Engineer: The target is an ArsR/SmtB family transcription factor from Streptomycetaceae.

Target sequence: MPVLGRTRLHILLLLAEEHTTGGLARRLRISNATVSAHTAALRGGGLITTSRAGRAVLHHRTALGTLLLRRHSGSGRPGAPPRF

Starting minibinder: STPEEQEEEAIKQLLIALLRSYIAFYKNKRAASKDPKKRALNLKAIQILKKVLKIILKTEPKELNKHEAEVTALSKELVEVDKLLAQ

In silico complex, binder last:
Amino acid sequence: MPVLGRTRLHILLLLAEEHTTGGLARRLRISNATVSAHTAALRGGGLITTSRAGRAVLHHRTALGTLLLRRHSGSGRPGAPPRF
Amino acid sequence: STPEEQEEEAIKQLLIALLRSYIAFYKNKRAASKDPKKRALNLKAIQILKKVLKIILKTEPKELNKHEAEVTALSKELVEVDKLLAQ
């Protein structure tokens, strides 16, 4: 999973619920700019979607993003049972 | 291609590899089972995962969100199949 890295996986885990860029930045203790770079990559890959909530950007995990996390929480072996 | 496009393609390849791994898992479970009900449920899981895989293979990463409703429905079907398999 090197393409995602630890921070991007943590963002996907947090996005079980919707969060703003600022909300993610506070929870991860990193800058808004750094969160925006990570969310842009996740959005470009189809793992999150983004909408506007007033003047803020609101992030949401997609079904593909959720499916990807099942691999992370499983045994890690190829052919390991998925966990939904 | 740009660095952004390279990252998008790498995520797509990760998803393809993951889906193929899930399909192999259910194929192995189906091959090992003699129970007709469990064999049918594992086949259903394979069919669901192949539909998701087809969407990813035929869709540019930037356009994947246009399929979100279909992928969500397929994901919910898979959860239900797994629940029945666990009984």

Analyst: All the structures and effects on binding discussed here are computed predictions, with no laboratory measurement behind them.

Engineer: Binder D82, in helix 3, forms a salt bridge with target R70 and rests against F84. Does the D82E variant improve binding?

Analyst: No, predicted binding is neither better nor worse, so D82 stays. Glutamate keeps the salt bridge but loses F84, which suggests that either acid can serve the arginine.

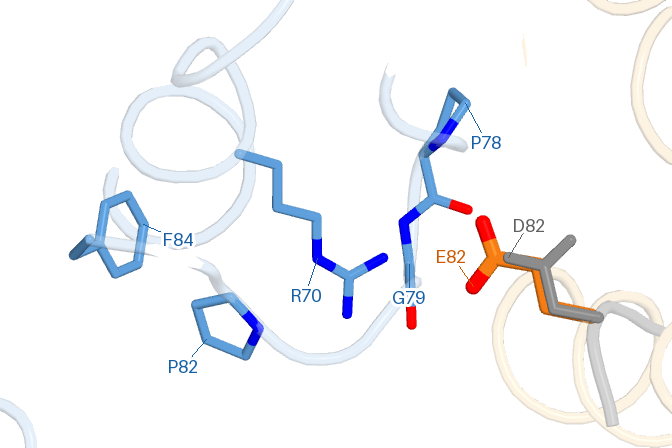
D82E, with the old side chain in gray, the new one in orange and target residues, including R70 and F84, in blue. In every panel, a dashed line is a polar contact in that particular model; the description keeps to bonds found in a majority of the models.

Engineer: Binder N65, also in helix 3, only grazes target T49. Explain what N65H does.

Analyst: It leaves modelled binding about the same and is not kept. Histidine finds no steady contact, so this position seems to contribute little.

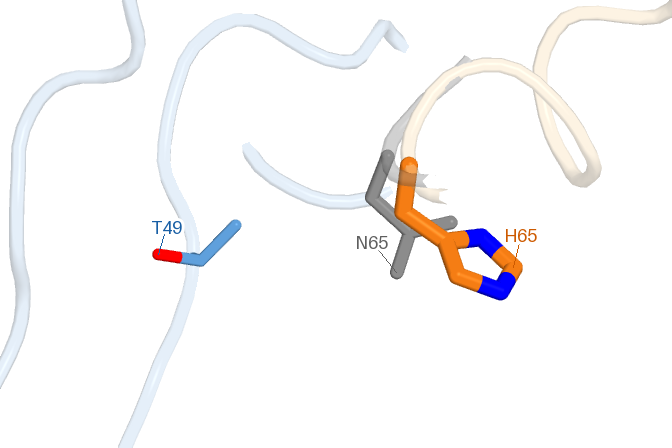
N65H beside target T49.

Engineer: Binder L18 in helix 1 touches target L68 and R71, while binder I56 in helix 2 meets target L64. True or false: L18Y with I56F would outperform the starting design.

Analyst: False, it is predicted to underperform badly, and both replacements are dropped. No reliable bound arrangement emerges. Two aromatic rings may crowd the target's leucines, but their effects cannot be separated.

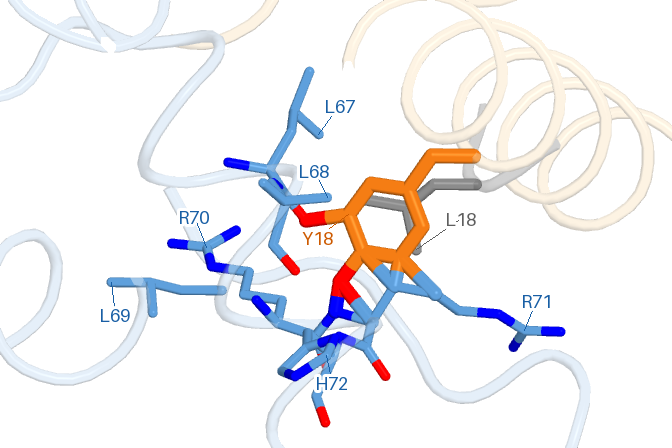
L18Y with target residues L67 through H72.

Engineer: Binder Y22, in helix 1, lies against target L67 and P82 and hydrogen bonds to the L67 backbone. Is binding gained or reduced with Y22D?

Analyst: Gained, by the prediction, and this variant becomes the current lead. D22 forms a salt bridge with target R71, and binder S21 adds a hydrogen bond to the same arginine. An acid probably suits this basic stretch better than the ring does.

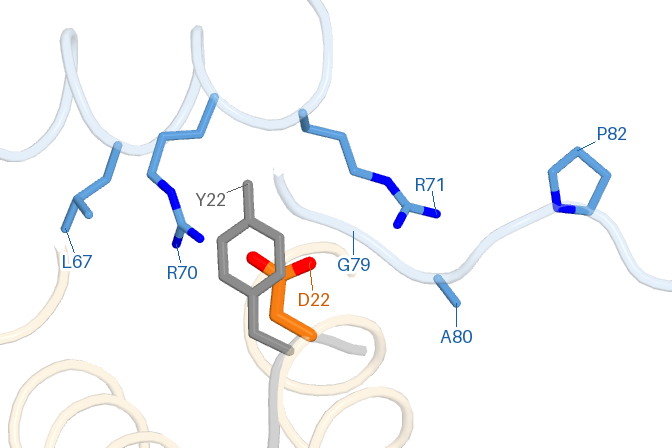
Y22D with target L67, R70, R71 and P82.

Engineer: Binder L18 still touches target L68 and R71, and binder L78 in helix 3 brushes target L67 and R70. Is L18P with L78I an improvement?

Analyst: No, it is a large predicted regression, and the current lead stands. P18 keeps only R71, and binder S21 loses its hydrogen bond. New contacts, including I78 with target F84, do not compensate. Proline likely distorts helix 1, although the pair does not isolate it.

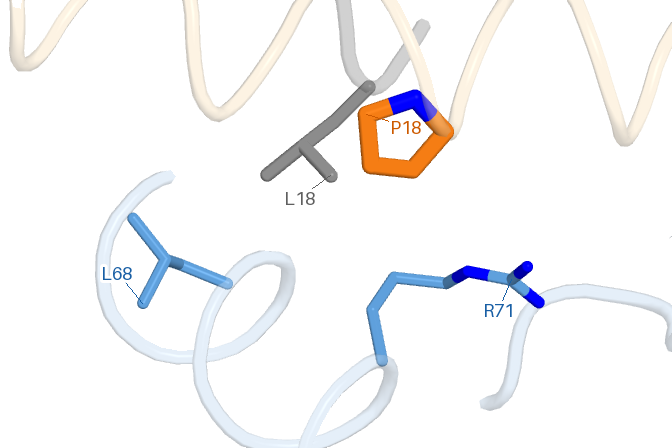
L18P beside target L68 and R71.

Engineer: The binder's own L64, in helix 3, sits against the target's L64. Explain what L64P does to binding.

Analyst: Computed binding is essentially unchanged, so leucine stays. Proline only skims target R43, G44 and G46, while binder F25 and Y26 pick up target P78. Its place near the start of the helix may make proline tolerable.

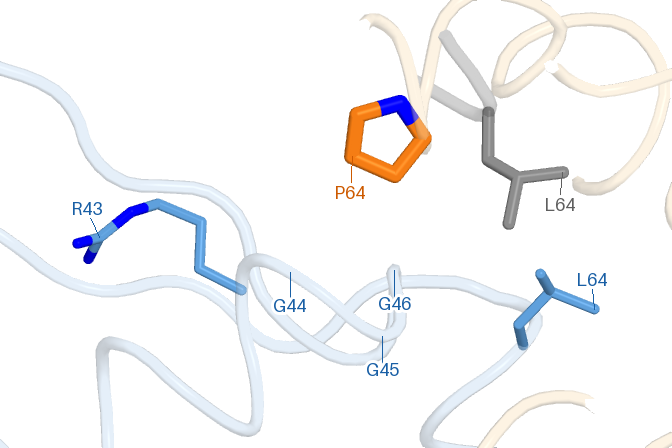
Binder L64P with target R43 through G46 and L64.

Engineer: In helix 3, binder T72 and S75 make only glancing contact with target A63 and L67, respectively. True or false: T72A with S75E would beat the current lead.

Analyst: True, it is expected to bind better, and both replacements join Y22D in the current lead. A72 still hardly reaches A63, but E75 lies along target T66 and L67, and binder F25 and Y26 gain target P78. Glutamate's longer side chain may fill a gap, and alanine may steady the helix. Neither can take the credit alone.

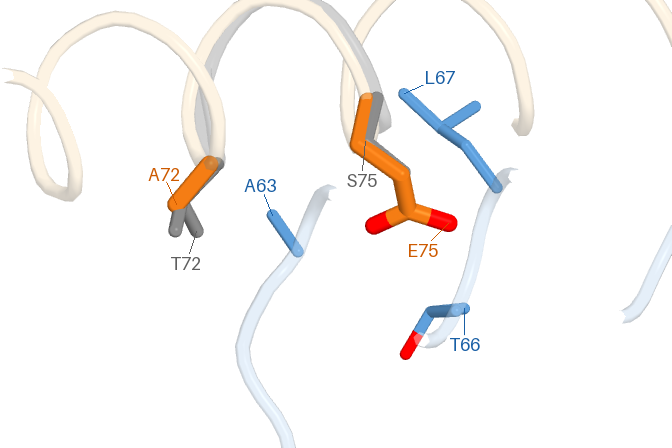
T72A and S75E with target A63, T66 and L67.

Engineer: Binder V71, in helix 3, nestles against target A63 and L64. Is binding gained or reduced with V71L?

Analyst: Neither, in the prediction, so valine remains. Leucine holds target L64 but loses A63, and the binder's contacts from Y26 to target P78 and from L64 to target G46 disappear. The extra bulk seems to offer no advantage.

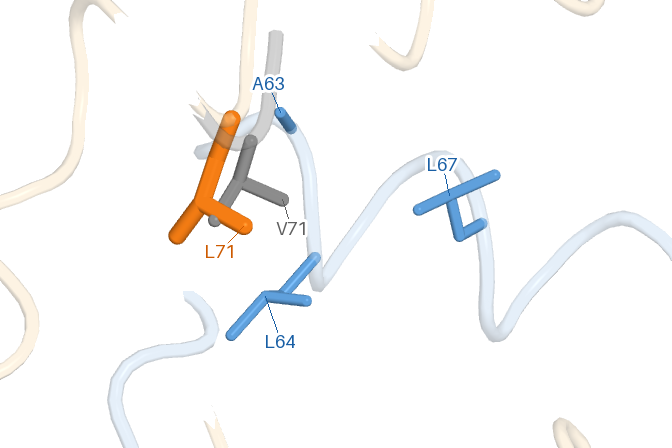
V71L with target A63, L64 and L67.

Engineer: Binder L15, in helix 1, presses against target L47 and L68. Does L15Y improve on the current lead?

Analyst: No, predicted binding is far worse, and L15 stays. The binder cannot be placed on the target with confidence, so there are no new contacts to interpret. Tyrosine's larger ring and polar hydroxyl plausibly fit poorly in this hydrophobic patch.

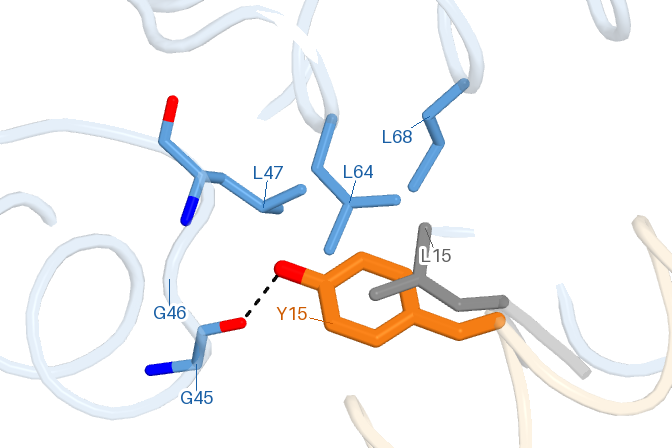
L15Y with target L47, L64 and L68.

Engineer: In the current lead, binder L18 touches target R71. Explain what L18K does.

Analyst: It enhances predicted binding and is carried into the current lead. K18 lies against target L68 and R70 and hydrogen bonds to the R70 backbone. Binder L15 gains target L64 and binder F25 gains target H72, while binder A10 and I11 lose target V3 and L4, respectively. Lysine probably works near these arginines because its flexible carbon chain preserves packing while its tip reaches a backbone oxygen. It also avoids tyrosine's bulk and proline's strain on a helix.

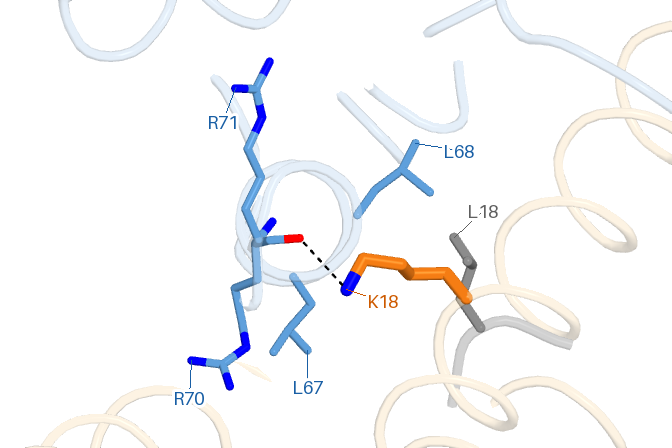
L18K with target L67, L68, R70 and R71.

Engineer: Binder E7, early in helix 1, forms a salt bridge with target R8, and binder L78 now leans on target R70. True or false: E7P with L78I would outperform the current lead.

Analyst: False, the two are predicted to tie, and neither replacement is kept. P7 exchanges the salt bridge for contact with target A41, while I78 still meets R70. The bridge appears dispensable. The tie also points toward L18P as the main trouble in the earlier pair with L78I, though the background differs.

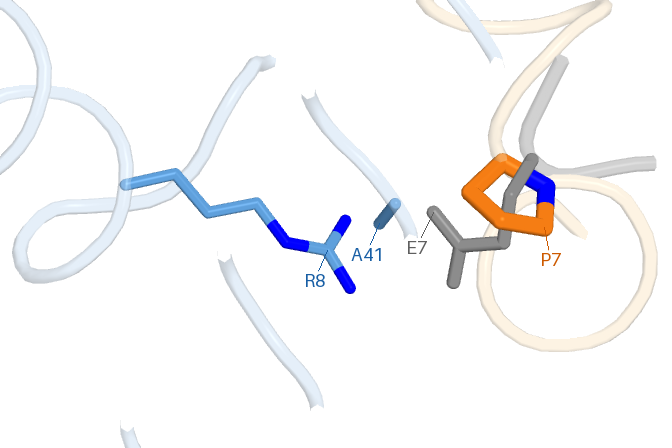
E7P with target R8 and A41.

Engineer: Binder E8, in helix 1, rests on target G44, and binder L64 on target L64. Is binding gained or reduced with E8K plus L64R?

Analyst: Neither, as modelled, so the current lead stands. K8 keeps G44, while R64 only brushes target G45 and L64. The glycine contact probably depends little on charge, and close packing from binder position 64 again looks optional.

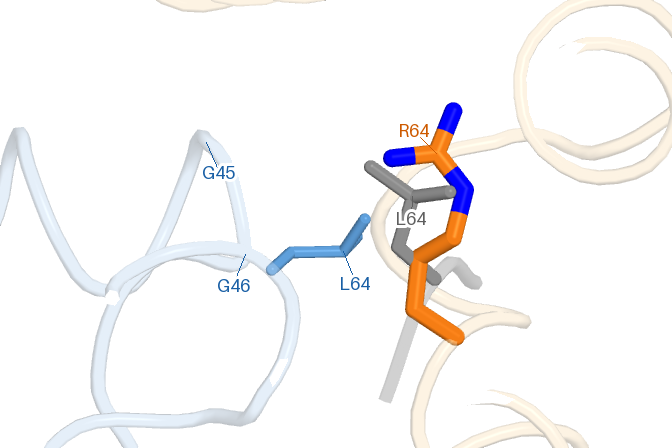
Binder L64R with target G45, G46 and L64.

Engineer: Binder N65 still grazes target T49, and binder D82 pairs with target R70. Does combining N65A and D82E bring an improvement?

Analyst: No, expected binding is about level, and both are set aside. A65 remains marginal and E82 keeps the salt bridge. Binder K18 loses its packing against R70 while their positive charges sit close together, with no evident net cost. Once more, either acid seems adequate at position 82.

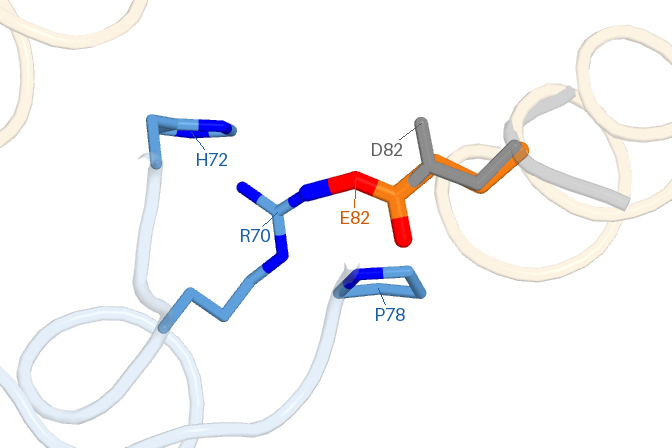
D82E with target R70, H72 and P78.

Engineer: Binder Y26, in helix 1, now hydrogen bonds to target R70 and touches H72. Explain the effect of Y26W.

Analyst: It leaves predicted binding much as it is, so tyrosine stays. Tryptophan retains H72 without the hydrogen bond. Target R70 also loses its packing with binder K18 and the salt bridge it has with binder D22 in the current lead. The contacts do not explain why these losses cost so little.

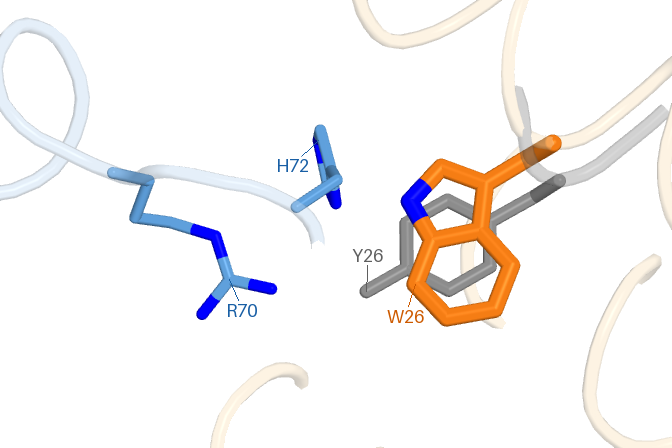
Y26W beside target R70 and H72.

Engineer: Binder E68, in helix 3, touches target T62 and hydrogen bonds to the A63 backbone. True or false: E68N would do better than the current lead.

Analyst: False, the prediction is a tie, and E68 is retained. The shorter asparagine scarcely reaches target T49 and T62, but binder E75 gains contact with target A63, which may offset the loss.

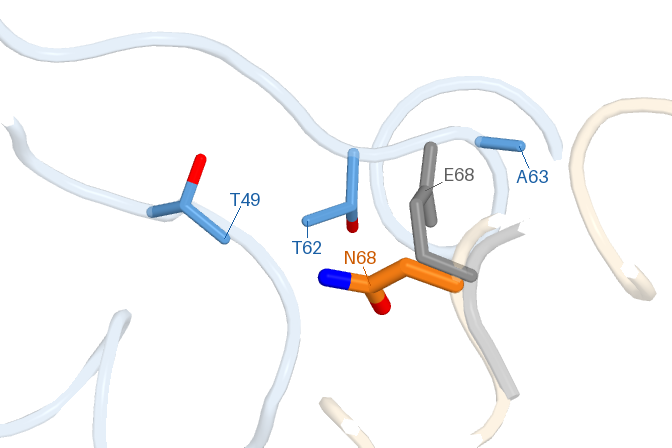
E68N with target T49, T62 and A63.

Engineer: Binder V52, in helix 2, contacts target L67. Is binding gained or reduced with V52L?

Analyst: Neither, since computed binding holds about steady, and valine stays. Leucine meets the same target residue, so either aliphatic side chain appears sufficient.

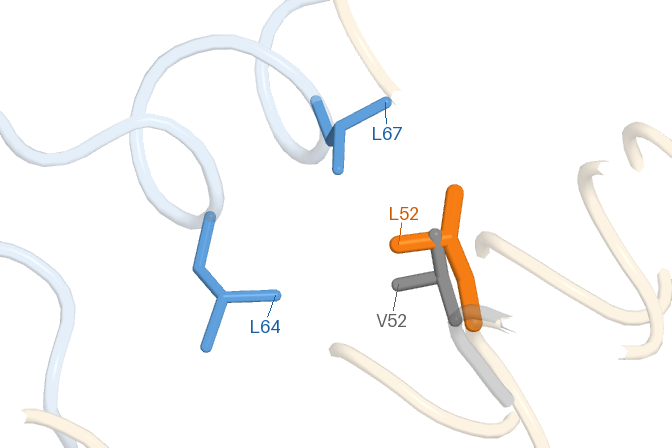
V52L with target L64 and L67.

Engineer: Which design ranks best overall?

Analyst: The one carrying L18K, Y22D, T72A and S75E. It is predicted to bind far better than the start, and its interface is modelled with confidence.

Final sequence: STPEEQEEEAIKQLLIAKLRSDIAFYKNKRAASKDPKKRALNLKAIQILKKVLKIILKTEPKELNKHEAEVAALEKELVEVDKLLAQ

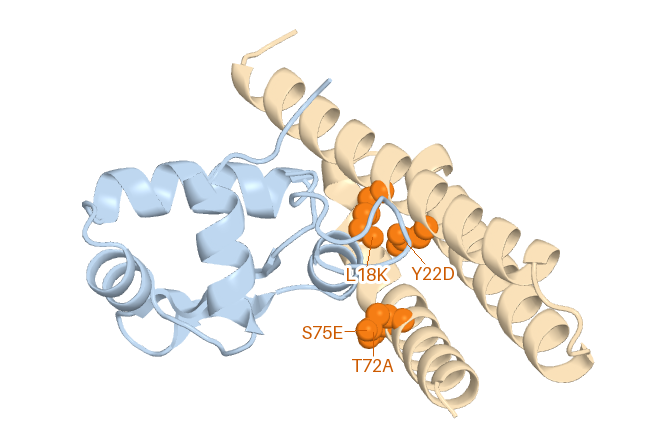
The whole final complex, with the target in pale blue, the binder in pale orange and side chains that differ from the start as orange spheres.

Engineer: What does this target want from a binder?

Analyst: The predictions favor an aliphatic core over target L47, L64, L67 and L68, supplied by binder I11, L15, V52, I56 and V71. Enlarging either valine to leucine brings no predicted gain.

Beside that core, they favor polar partners for the target's R70 to H72 stretch. Binder K18 combines packing with a backbone hydrogen bond, acids at 22 and 82 pair with target R70, and aromatic rings at 25 and 26 cover target H72. On helix 3, glutamate at 75 reaches target T66 and L67, though its predicted benefit is seen only together with alanine at 72. Binder positions 7, 8, 64, 65 and 68 tolerate the replacements tried, with no computed advantage.

The clearest thing to avoid is tyrosine at binder position 15. The predictions also strongly disfavor aromatic rings at 18 and 56 together, and probably proline at 18, in the middle of helix 1.